# Nanobody design against an ArnR1-like winged helix-turn-helix protein

The target is an ArnR1-like winged helix-turn-helix domain-containing protein.

Target sequence: MLTELDKAVLFTIYKRANKSKKAHFSIEFICKGFPTNQHGFIKRSVEKLRKIGLLYIKPHPSGRSYGLTDEGWELARKLEEKCKTKL

Starting nanobody, numbered sequentially rather than by an antibody scheme: QVQLVESGGGLVQAGGSLRLSCAASGSISSISVMGWYRQAPGKQRELVAVITNLGVIIYADSVEGRSTISSDNAKNTVYLQLSSLKPEDTAVYYCNARDPNRAGYPGEDGYWGQGTQVTVSS

Co-folded model of the target and the binder:
């Protein structure tokens, strides 16, 4: 169900949150970590992750921000653990 | 707007199994994730297992390998099968449903059931 790009987007948000569950980021900031030619795919992935309940939207005067739900946080944490276990 | 009714809790011996059910009703068309949280005495509520509207499943480490979450979309019901139960699984189990269009802030709770007690005796 989740593509590798979806996992990468989720994990990028997780790492940038730096253990702050209250962190939220604009779509522009999320895209910053990816090549410009992928930004359309990243935006679609962010909306997919929101629609399935792994990200939330926080309204902001300058636009929408995205953060991790409890469910999104737990999935990202598990992805991180798999990476460390493999090493 | 959304009502969640849990059932299936009770007293069971260690090593036993239980199946919890959560039936959803009301304005449920936009619910994105449903699942189970639990709260033991003196502890904070914790995620147990959730399933998204695209079938992504997430388990807490403590129950992975001995629990199965599933859904019956025709009945708008989510099930949690717990097996190999341990005394530390004793808690009130709460059904939770999240609508991504209503809220998503940290601490926005979504919809919660009343809870069903699971007690595992040694």

The structures and binding effects described here may be plausible, but all are computed, not measured.

## Trial 1

The binder takes two swaps, Ser32 to Thr in CDR1 and Leu54 to Lys in CDR2. Predicted affinity declines from the starting design, which remains the parent (the best design so far). Both original residues rest against target Ile52, and the variant cannot be placed reliably. A charged lysine may suit that hydrophobic spot poorly, but either swap could be responsible.

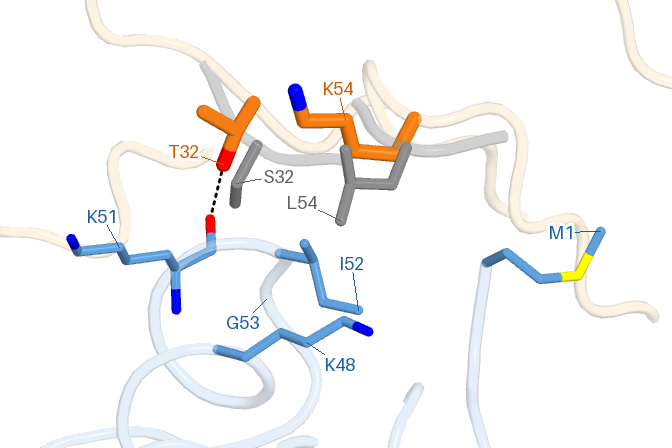
Ser32 to Thr and Leu54 to Lys near target Met1, Lys48 and Ile52, with old side chains gray, new ones orange and target residues blue. The close-ups each come from a single predicted structure, whose polar contacts are dashed; the description keeps to bonds found in a majority of the models.

## Trial 2

Here Ser32 to Ala in CDR1, together with Asn101 to Asp in CDR3, raises predicted binding. Ala32 keeps the contact with target Ile52, while Asp101 turns a hydrogen bond to target Arg50 into a salt bridge. The charge pairing is a plausible cause, although neither swap is tested alone. Both carry forward.

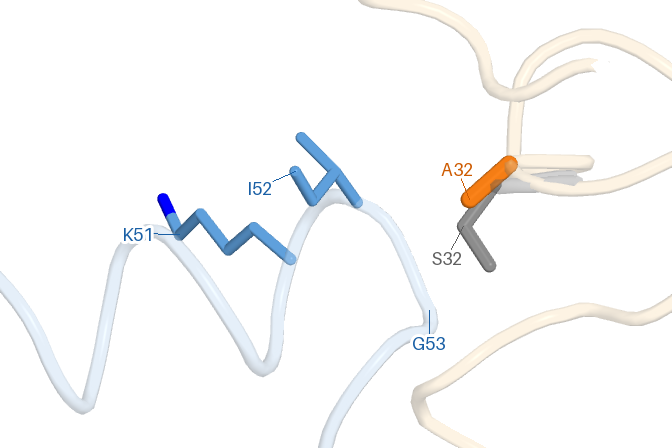
Ser32 to Ala beside target Lys51, Ile52 and Gly53.

## Trial 3

With Ile58 to Leu in place in CDR2, modelled binding falls. Isoleucine lies against Glu71, Glu74 and Leu75 on a target helix, whereas leucine reaches only Glu71 and Leu75. The two side chains are equal in size, so the position of the branch seems to matter. The parent keeps Ile58.

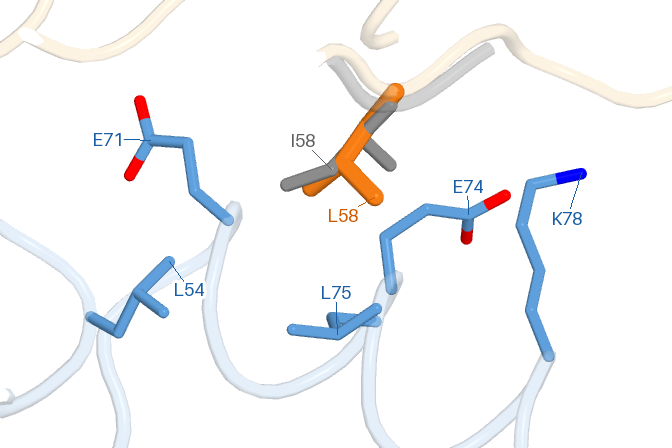
Ile58 to Leu beside target Glu71, Glu74 and Leu75.

## Trial 4

If the swap is instead Ile58 to Pro, binding is expected to be far poorer. Proline makes no lasting contact with the target, and other contacts shift. Binder Ala32 leaves target Ile52, and binder Val33 trades target Gly53 and Glu71 for Ile52. Binder Leu54 and Ile57 pick up target Lys48 and Leu54, respectively. Proline's constrained backbone may distort this part of CDR2, and the swap is dropped.

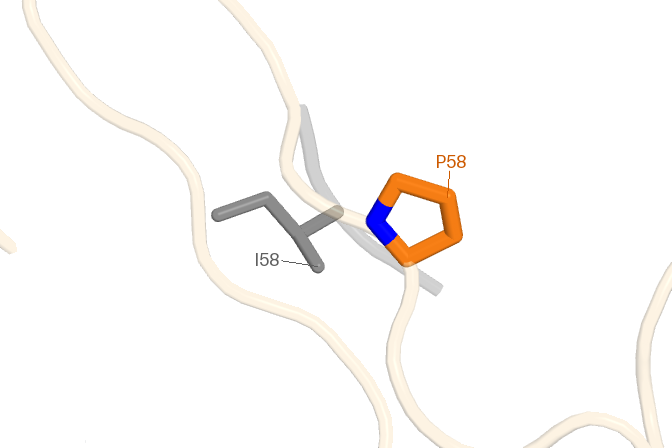
Ile58 to Pro, with the parent laid onto the variant's pose.

## Trial 5

For Ala32 to Glu combined with Ile58 to Asp, the affinity prediction is a steep decline from the parent. Ala32 normally touches target Ile52, and Ile58 meets target Glu71, Glu74 and Leu75, but the variant yields no trustworthy complex. Repulsion between Asp58 and those glutamates is plausible, while the share due to Glu32 is unknown. Neither swap is kept.

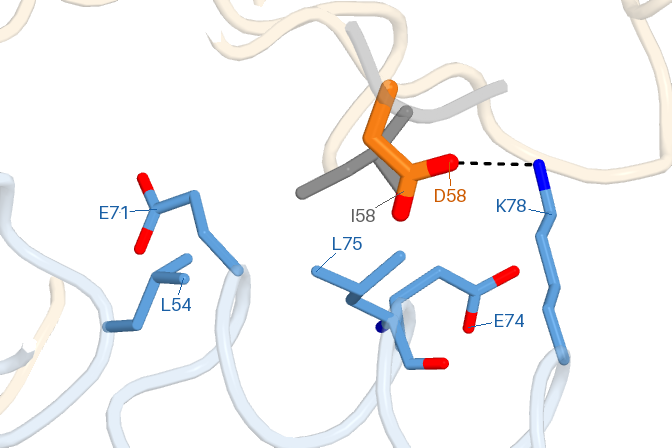
Ile58 to Asp near target Glu71, Glu74, Leu75 and Lys78.

## Trial 6

Here Asn53 to Gly in CDR2 keeps predicted binding about steady. Asparagine's packing against target Ile52 gives way to a hydrogen bond between the two backbones. Binder Thr52 gains target Glu71, while binder Ala32 loses target Ile52 and binder Val33 loses target Gly53 and Glu71. The gains and losses may cancel, and the parent keeps Asn53.

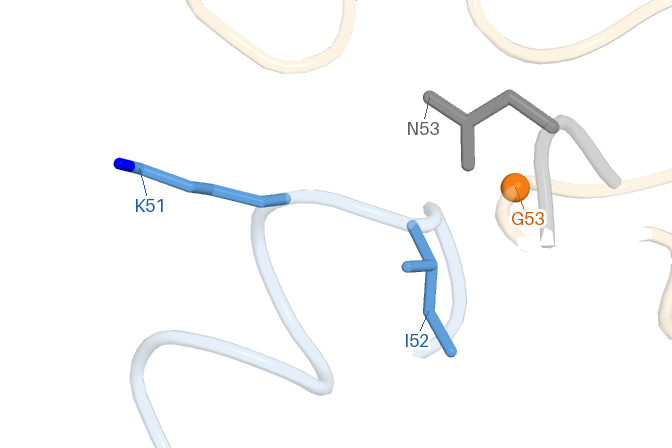
Asn53 to Gly beside target Lys51 and Ile52.

## Trial 7

With Val50 to Ile in place in CDR2, computed binding falls. Both residues sit against target Glu71, so the contacts do not explain the drop. There may be little room for the extra carbon. Val50 stays.

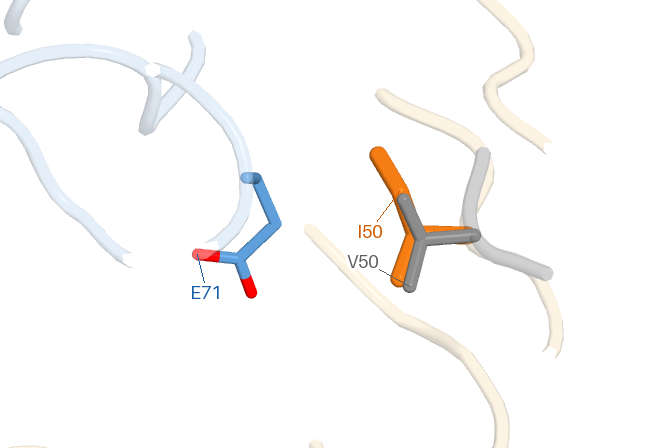
Val50 to Ile next to target Glu71.

## Trial 8

If Leu54 to Ala and Tyr59 to His are both made in CDR2, binding is expected to be comparable to the parent's. Alanine gives up target Met1 but still touches target Ile52. His59 keeps the hydrogen bond to target Lys78, which uses the binder's backbone and so probably depends little on the side chain. The parent is unchanged.

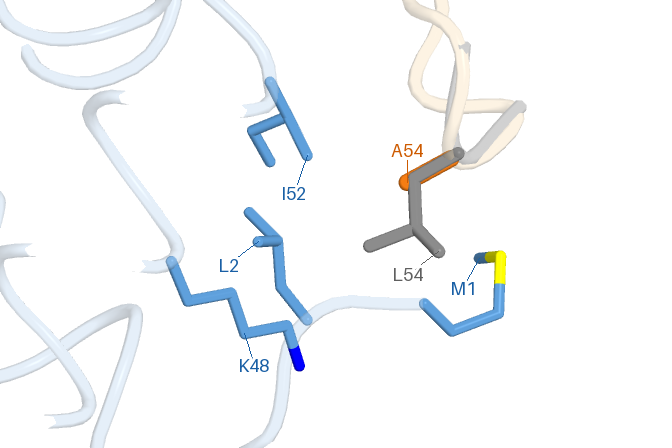
Leu54 to Ala among target Met1, Leu2, Lys48 and Ile52.

## Trial 9

For Asn53 to Met, predicted affinity declines from the parent. Methionine leans on target Ile52 just as asparagine does, leaving no clear cause in the contacts. Since glycine is tolerated here, a longer side chain may be harder to accommodate than none. Asn53 is retained.

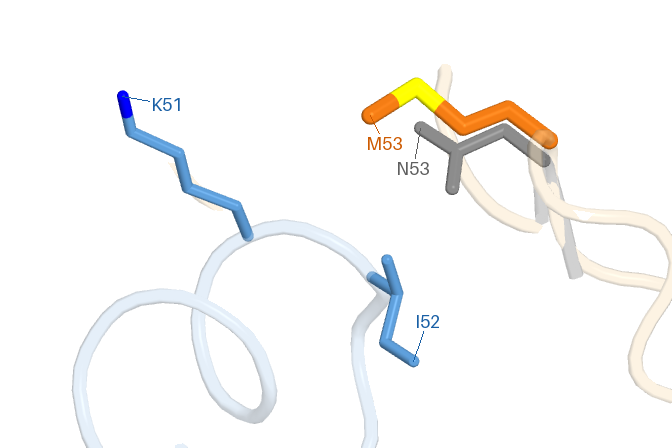
Asn53 to Met beside target Lys51 and Ile52.

## Trial 10

Here Asp101 to Trp in CDR3 sharply lowers predicted binding. The large ring lies against target Arg50, Ile57 and Arg64, but the salt bridge to Arg50 is gone. Binder Pro100 loses its backbone hydrogen bond to target Arg50 and its contact with target Lys51, and binder Pro106 leaves target Tyr56.

Binder Asn53 gains a hydrogen bond to the backbone of target Lys51. Even so, the new contacts apparently cannot make up for the lost charge pair and the disturbed loop. The parent keeps Asp101.

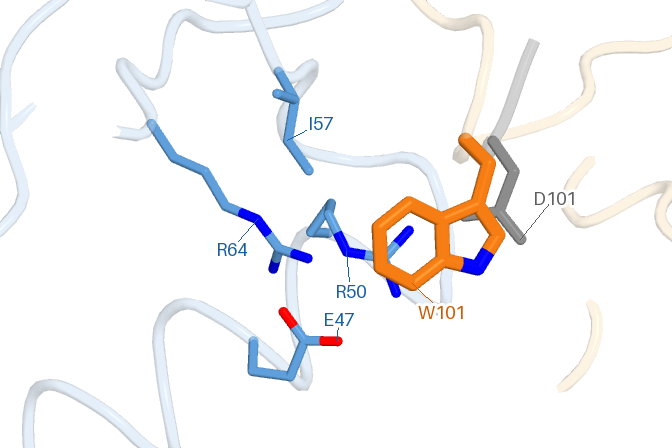
Asp101 to Trp among target Glu47, Arg50, Ile57 and Arg64.

## Trial 11

With Asp101 to Met in place, modelled binding falls a long way. The variant has no dependable placement on the target, and neutral methionine cannot reproduce the salt bridge to target Arg50. As a slimmer, flexible residue also fares badly, tryptophan's bulk is probably not the whole explanation. The swap is discarded.

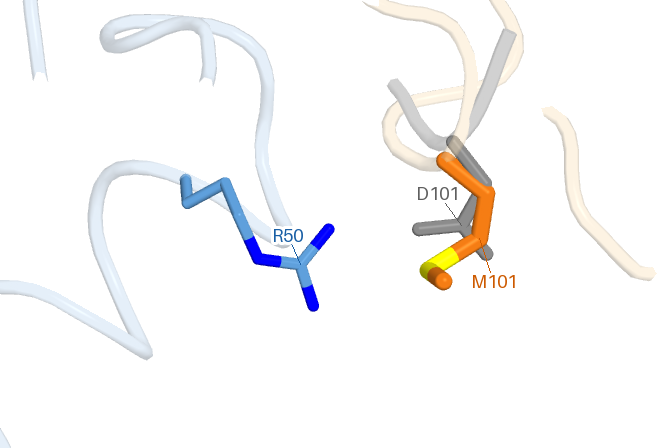
Asp101 to Met next to target Arg50.

## Trial 12

If Ile58 to Asp is made alone, binding is predicted to be much poorer. Isoleucine's fit against target Glu71, Glu74 and Leu75 gives way to an uncertain binding position. Asp58 is therefore damaging even without the Glu32 of trial 5, probably because it removes nonpolar surface and brings negative charge to an acidic patch. Ile58 stays.

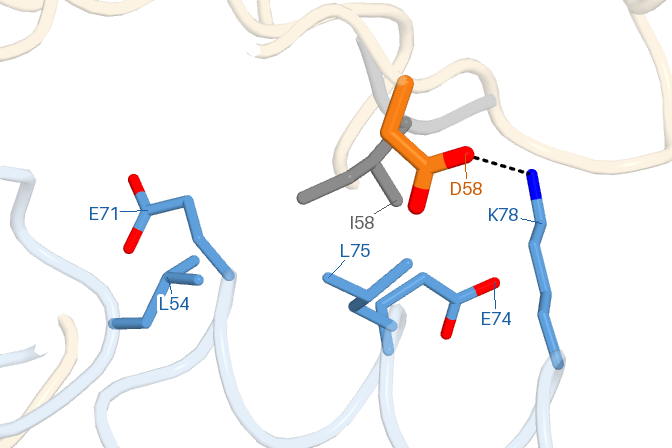
Ile58 to Asp beside target Glu71, Glu74 and Leu75.

## Trial 13

For Ala103 to Gly in CDR3, the affinity prediction is an improvement over the parent. Alanine has no consistent target contact, and glycine only grazes target Tyr56. Elsewhere, the binder's framework residue Leu47 gains a contact with target Glu74. Glycine may let the loop settle more comfortably, though its own contact explains little. Gly103 carries forward.

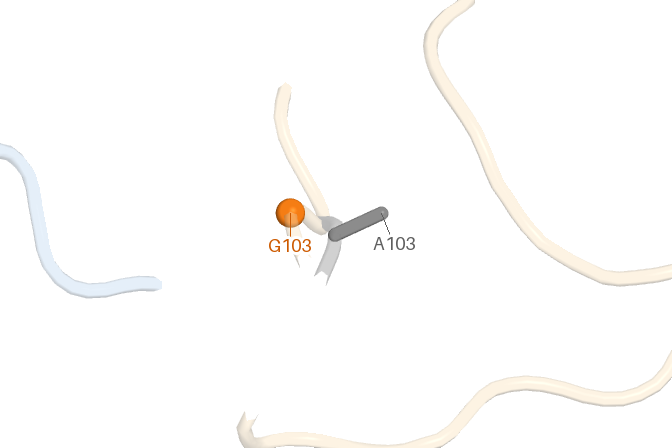
Ala103 to Gly in the binder.

## Trial 14

Here Asp101 to Thr greatly lowers computed binding. Threonine merely brushes target Arg50 where aspartate forms a salt bridge, and binder Leu47 loses target Glu74. Similar size and a polar group seem to be no substitute for negative charge. The parent keeps Asp101.

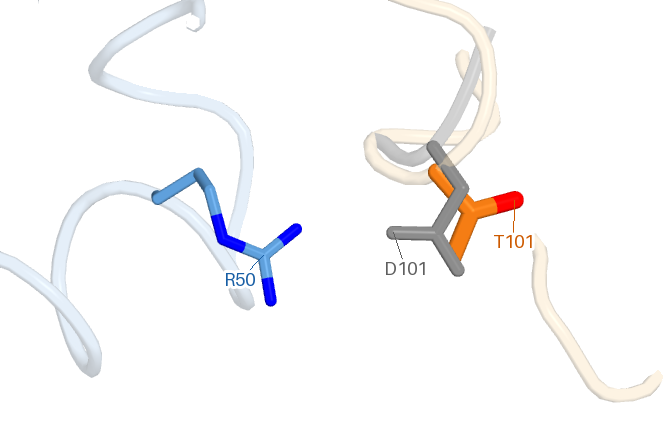
Asp101 to Thr next to target Arg50.

## Trial 15

With Asp101 to Gly in place, predicted binding falls. The salt bridge with target Arg50 dwindles to a faint touch, while binder Tyr105 gains a contact with target Lys22. That contact or added loop flexibility might explain why the loss is milder than with threonine. The swap is not kept.

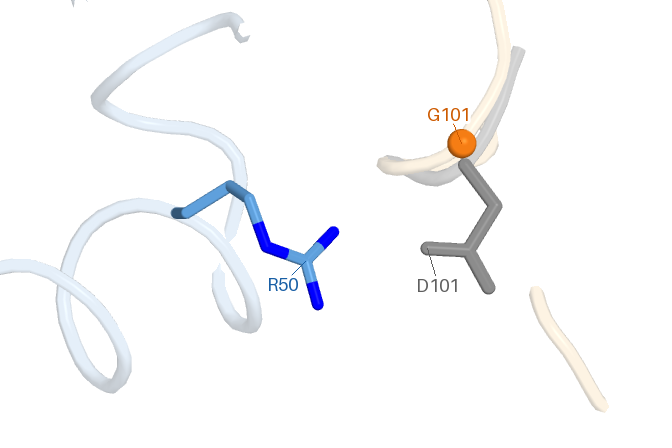
Asp101 to Gly next to target Arg50.

## Trial 16

If Ile58 to Thr is made, binding is expected to be far poorer. Threonine keeps target Glu74 but loses Glu71 and Leu75, while binder Arg98 gains a hydrogen bond to the backbone of target Gly53. Threonine branches as isoleucine does but is shorter and polar, which suggests that the site needs nonpolar reach as well as shape. Ile58 remains.

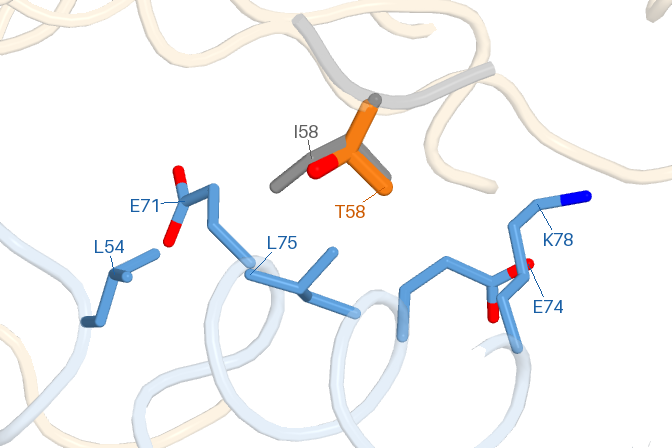
Ile58 to Thr beside target Glu71, Glu74 and Leu75.

## Trial 17

For Val33 to Leu in CDR1, predicted affinity improves over the parent. Leucine touches the same target residues, Gly53 and Glu71, and binder Arg98 gains a contact with target Thr69. The longer side chain may fill the space beside the target's glycine more completely. Leu33 joins the parent.

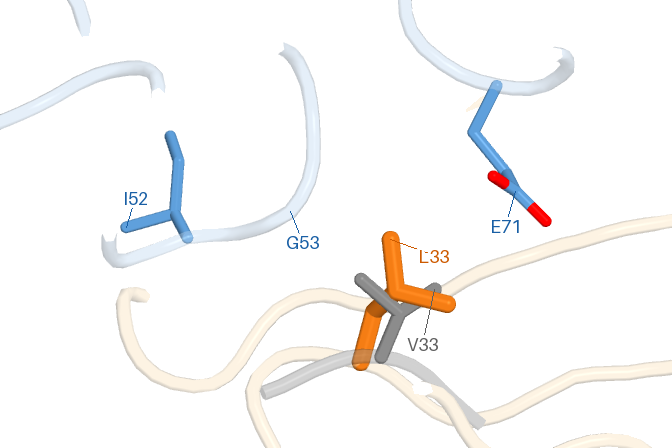
Val33 to Leu among target Ile52, Gly53 and Glu71.

## Trial 18

Here Ile58 to Asp, now on the parent carrying Gly103 and Leu33, lowers predicted binding severely. Where isoleucine fits against target Glu71, Glu74 and Leu75, aspartate again leaves the complex poorly defined. Gains elsewhere do not appear to offset an acid at this position, and the swap is dropped.

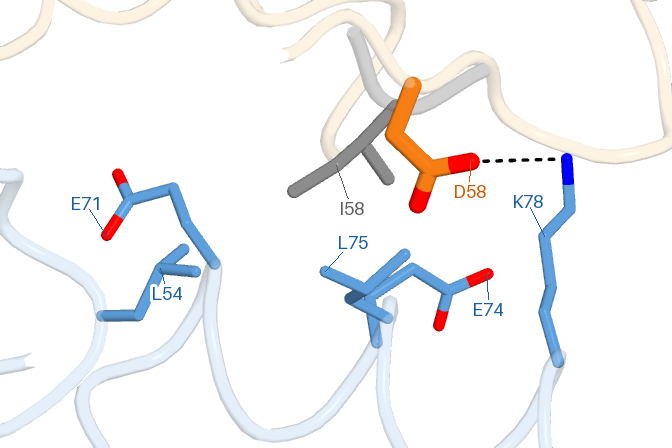
Ile58 to Asp near target Glu71, Glu74, Leu75 and Lys78.

## Trial 19

With Val50 to Asn in CDR2 and Pro106 to Glu in CDR3 in place, modelled binding falls steeply. Asn50 stays against target Glu71 and adds a hydrogen bond to it. Glu106 exchanges proline's contacts with target Lys22 and Tyr56 for a salt bridge to target Lys58, and binder Tyr37 gains a hydrogen bond to target Asp70.

However, binder Asn53, Ile58 and Arg98 lose target Ile52, Leu75 and Thr69, respectively. The new polar bonds seem not to repay the lost packing, although the two swaps cannot be judged separately. Neither is kept.

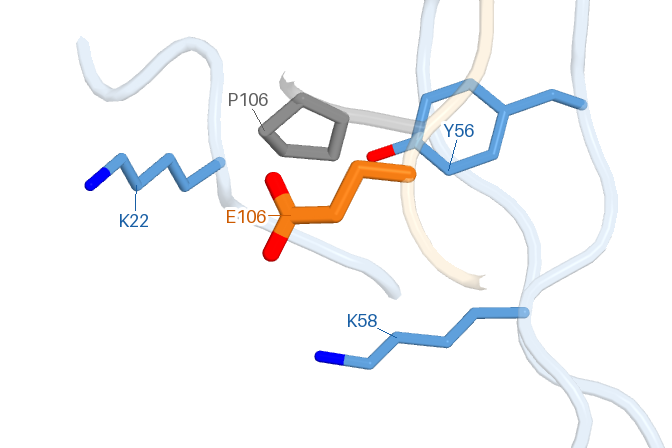
Pro106 to Glu beside target Lys22, Tyr56 and Lys58.

## The final design

The best design is the parent from trial 17, carrying Ser32 to Ala, Val33 to Leu, Asn101 to Asp and Ala103 to Gly. It is predicted to bind far better than the start, and its interface is modelled with confidence.

Final sequence: QVQLVESGGGLVQAGGSLRLSCAASGSISSIALMGWYRQAPGKQRELVAVITNLGVIIYADSVEGRSTISSDNAKNTVYLQLSSLKPEDTAVYYCNARDPDRGGYPGEDGYWGQGTQVTVSS

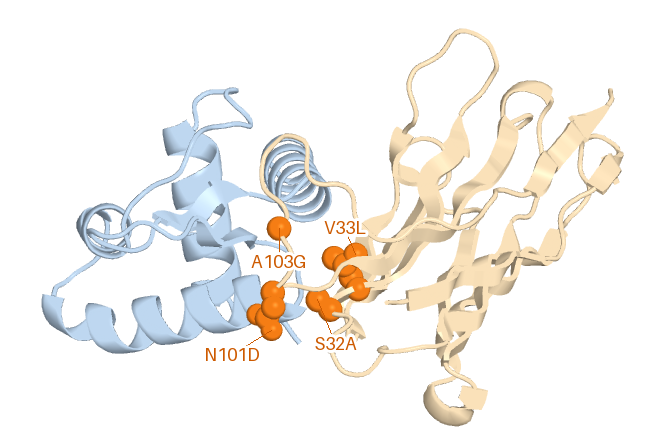
The whole final complex, with the target pale blue, the binder pale orange and side chains that differ from the start as orange spheres.

## What this target wants from a binder

The predictions most clearly favor two binder residues: Ile58, for its nonpolar fit against target Glu71, Glu74 and Leu75, and Asp101, for its negative charge opposite target Arg50. Every replacement tried for either lowers predicted binding.

Around target Glu71, the models prefer Leu33 to valine and Val50 to isoleucine in the binder, so added bulk helps only in the right place. The best design also has a small Ala32 against target Ile52, a flexible Gly103 in CDR3, and Pro106 against target Lys22 and Tyr56. Binder Tyr37 and Arg98 bond to target Glu71, binder Asp61 and Glu64 pair with target Lys78, and binder Tyr105 lies on target Tyr56 and Lys58, although no swap tests these five. The binder tolerates glycine at 53, and alanine at 54 together with histidine at 59.

The predictions argue against acidic, polar or proline residues at binder position 58, neutral residues at 101 and a long side chain such as methionine at 53. They also suggest caution in trading established packing for extra hydrogen bonds or salt bridges.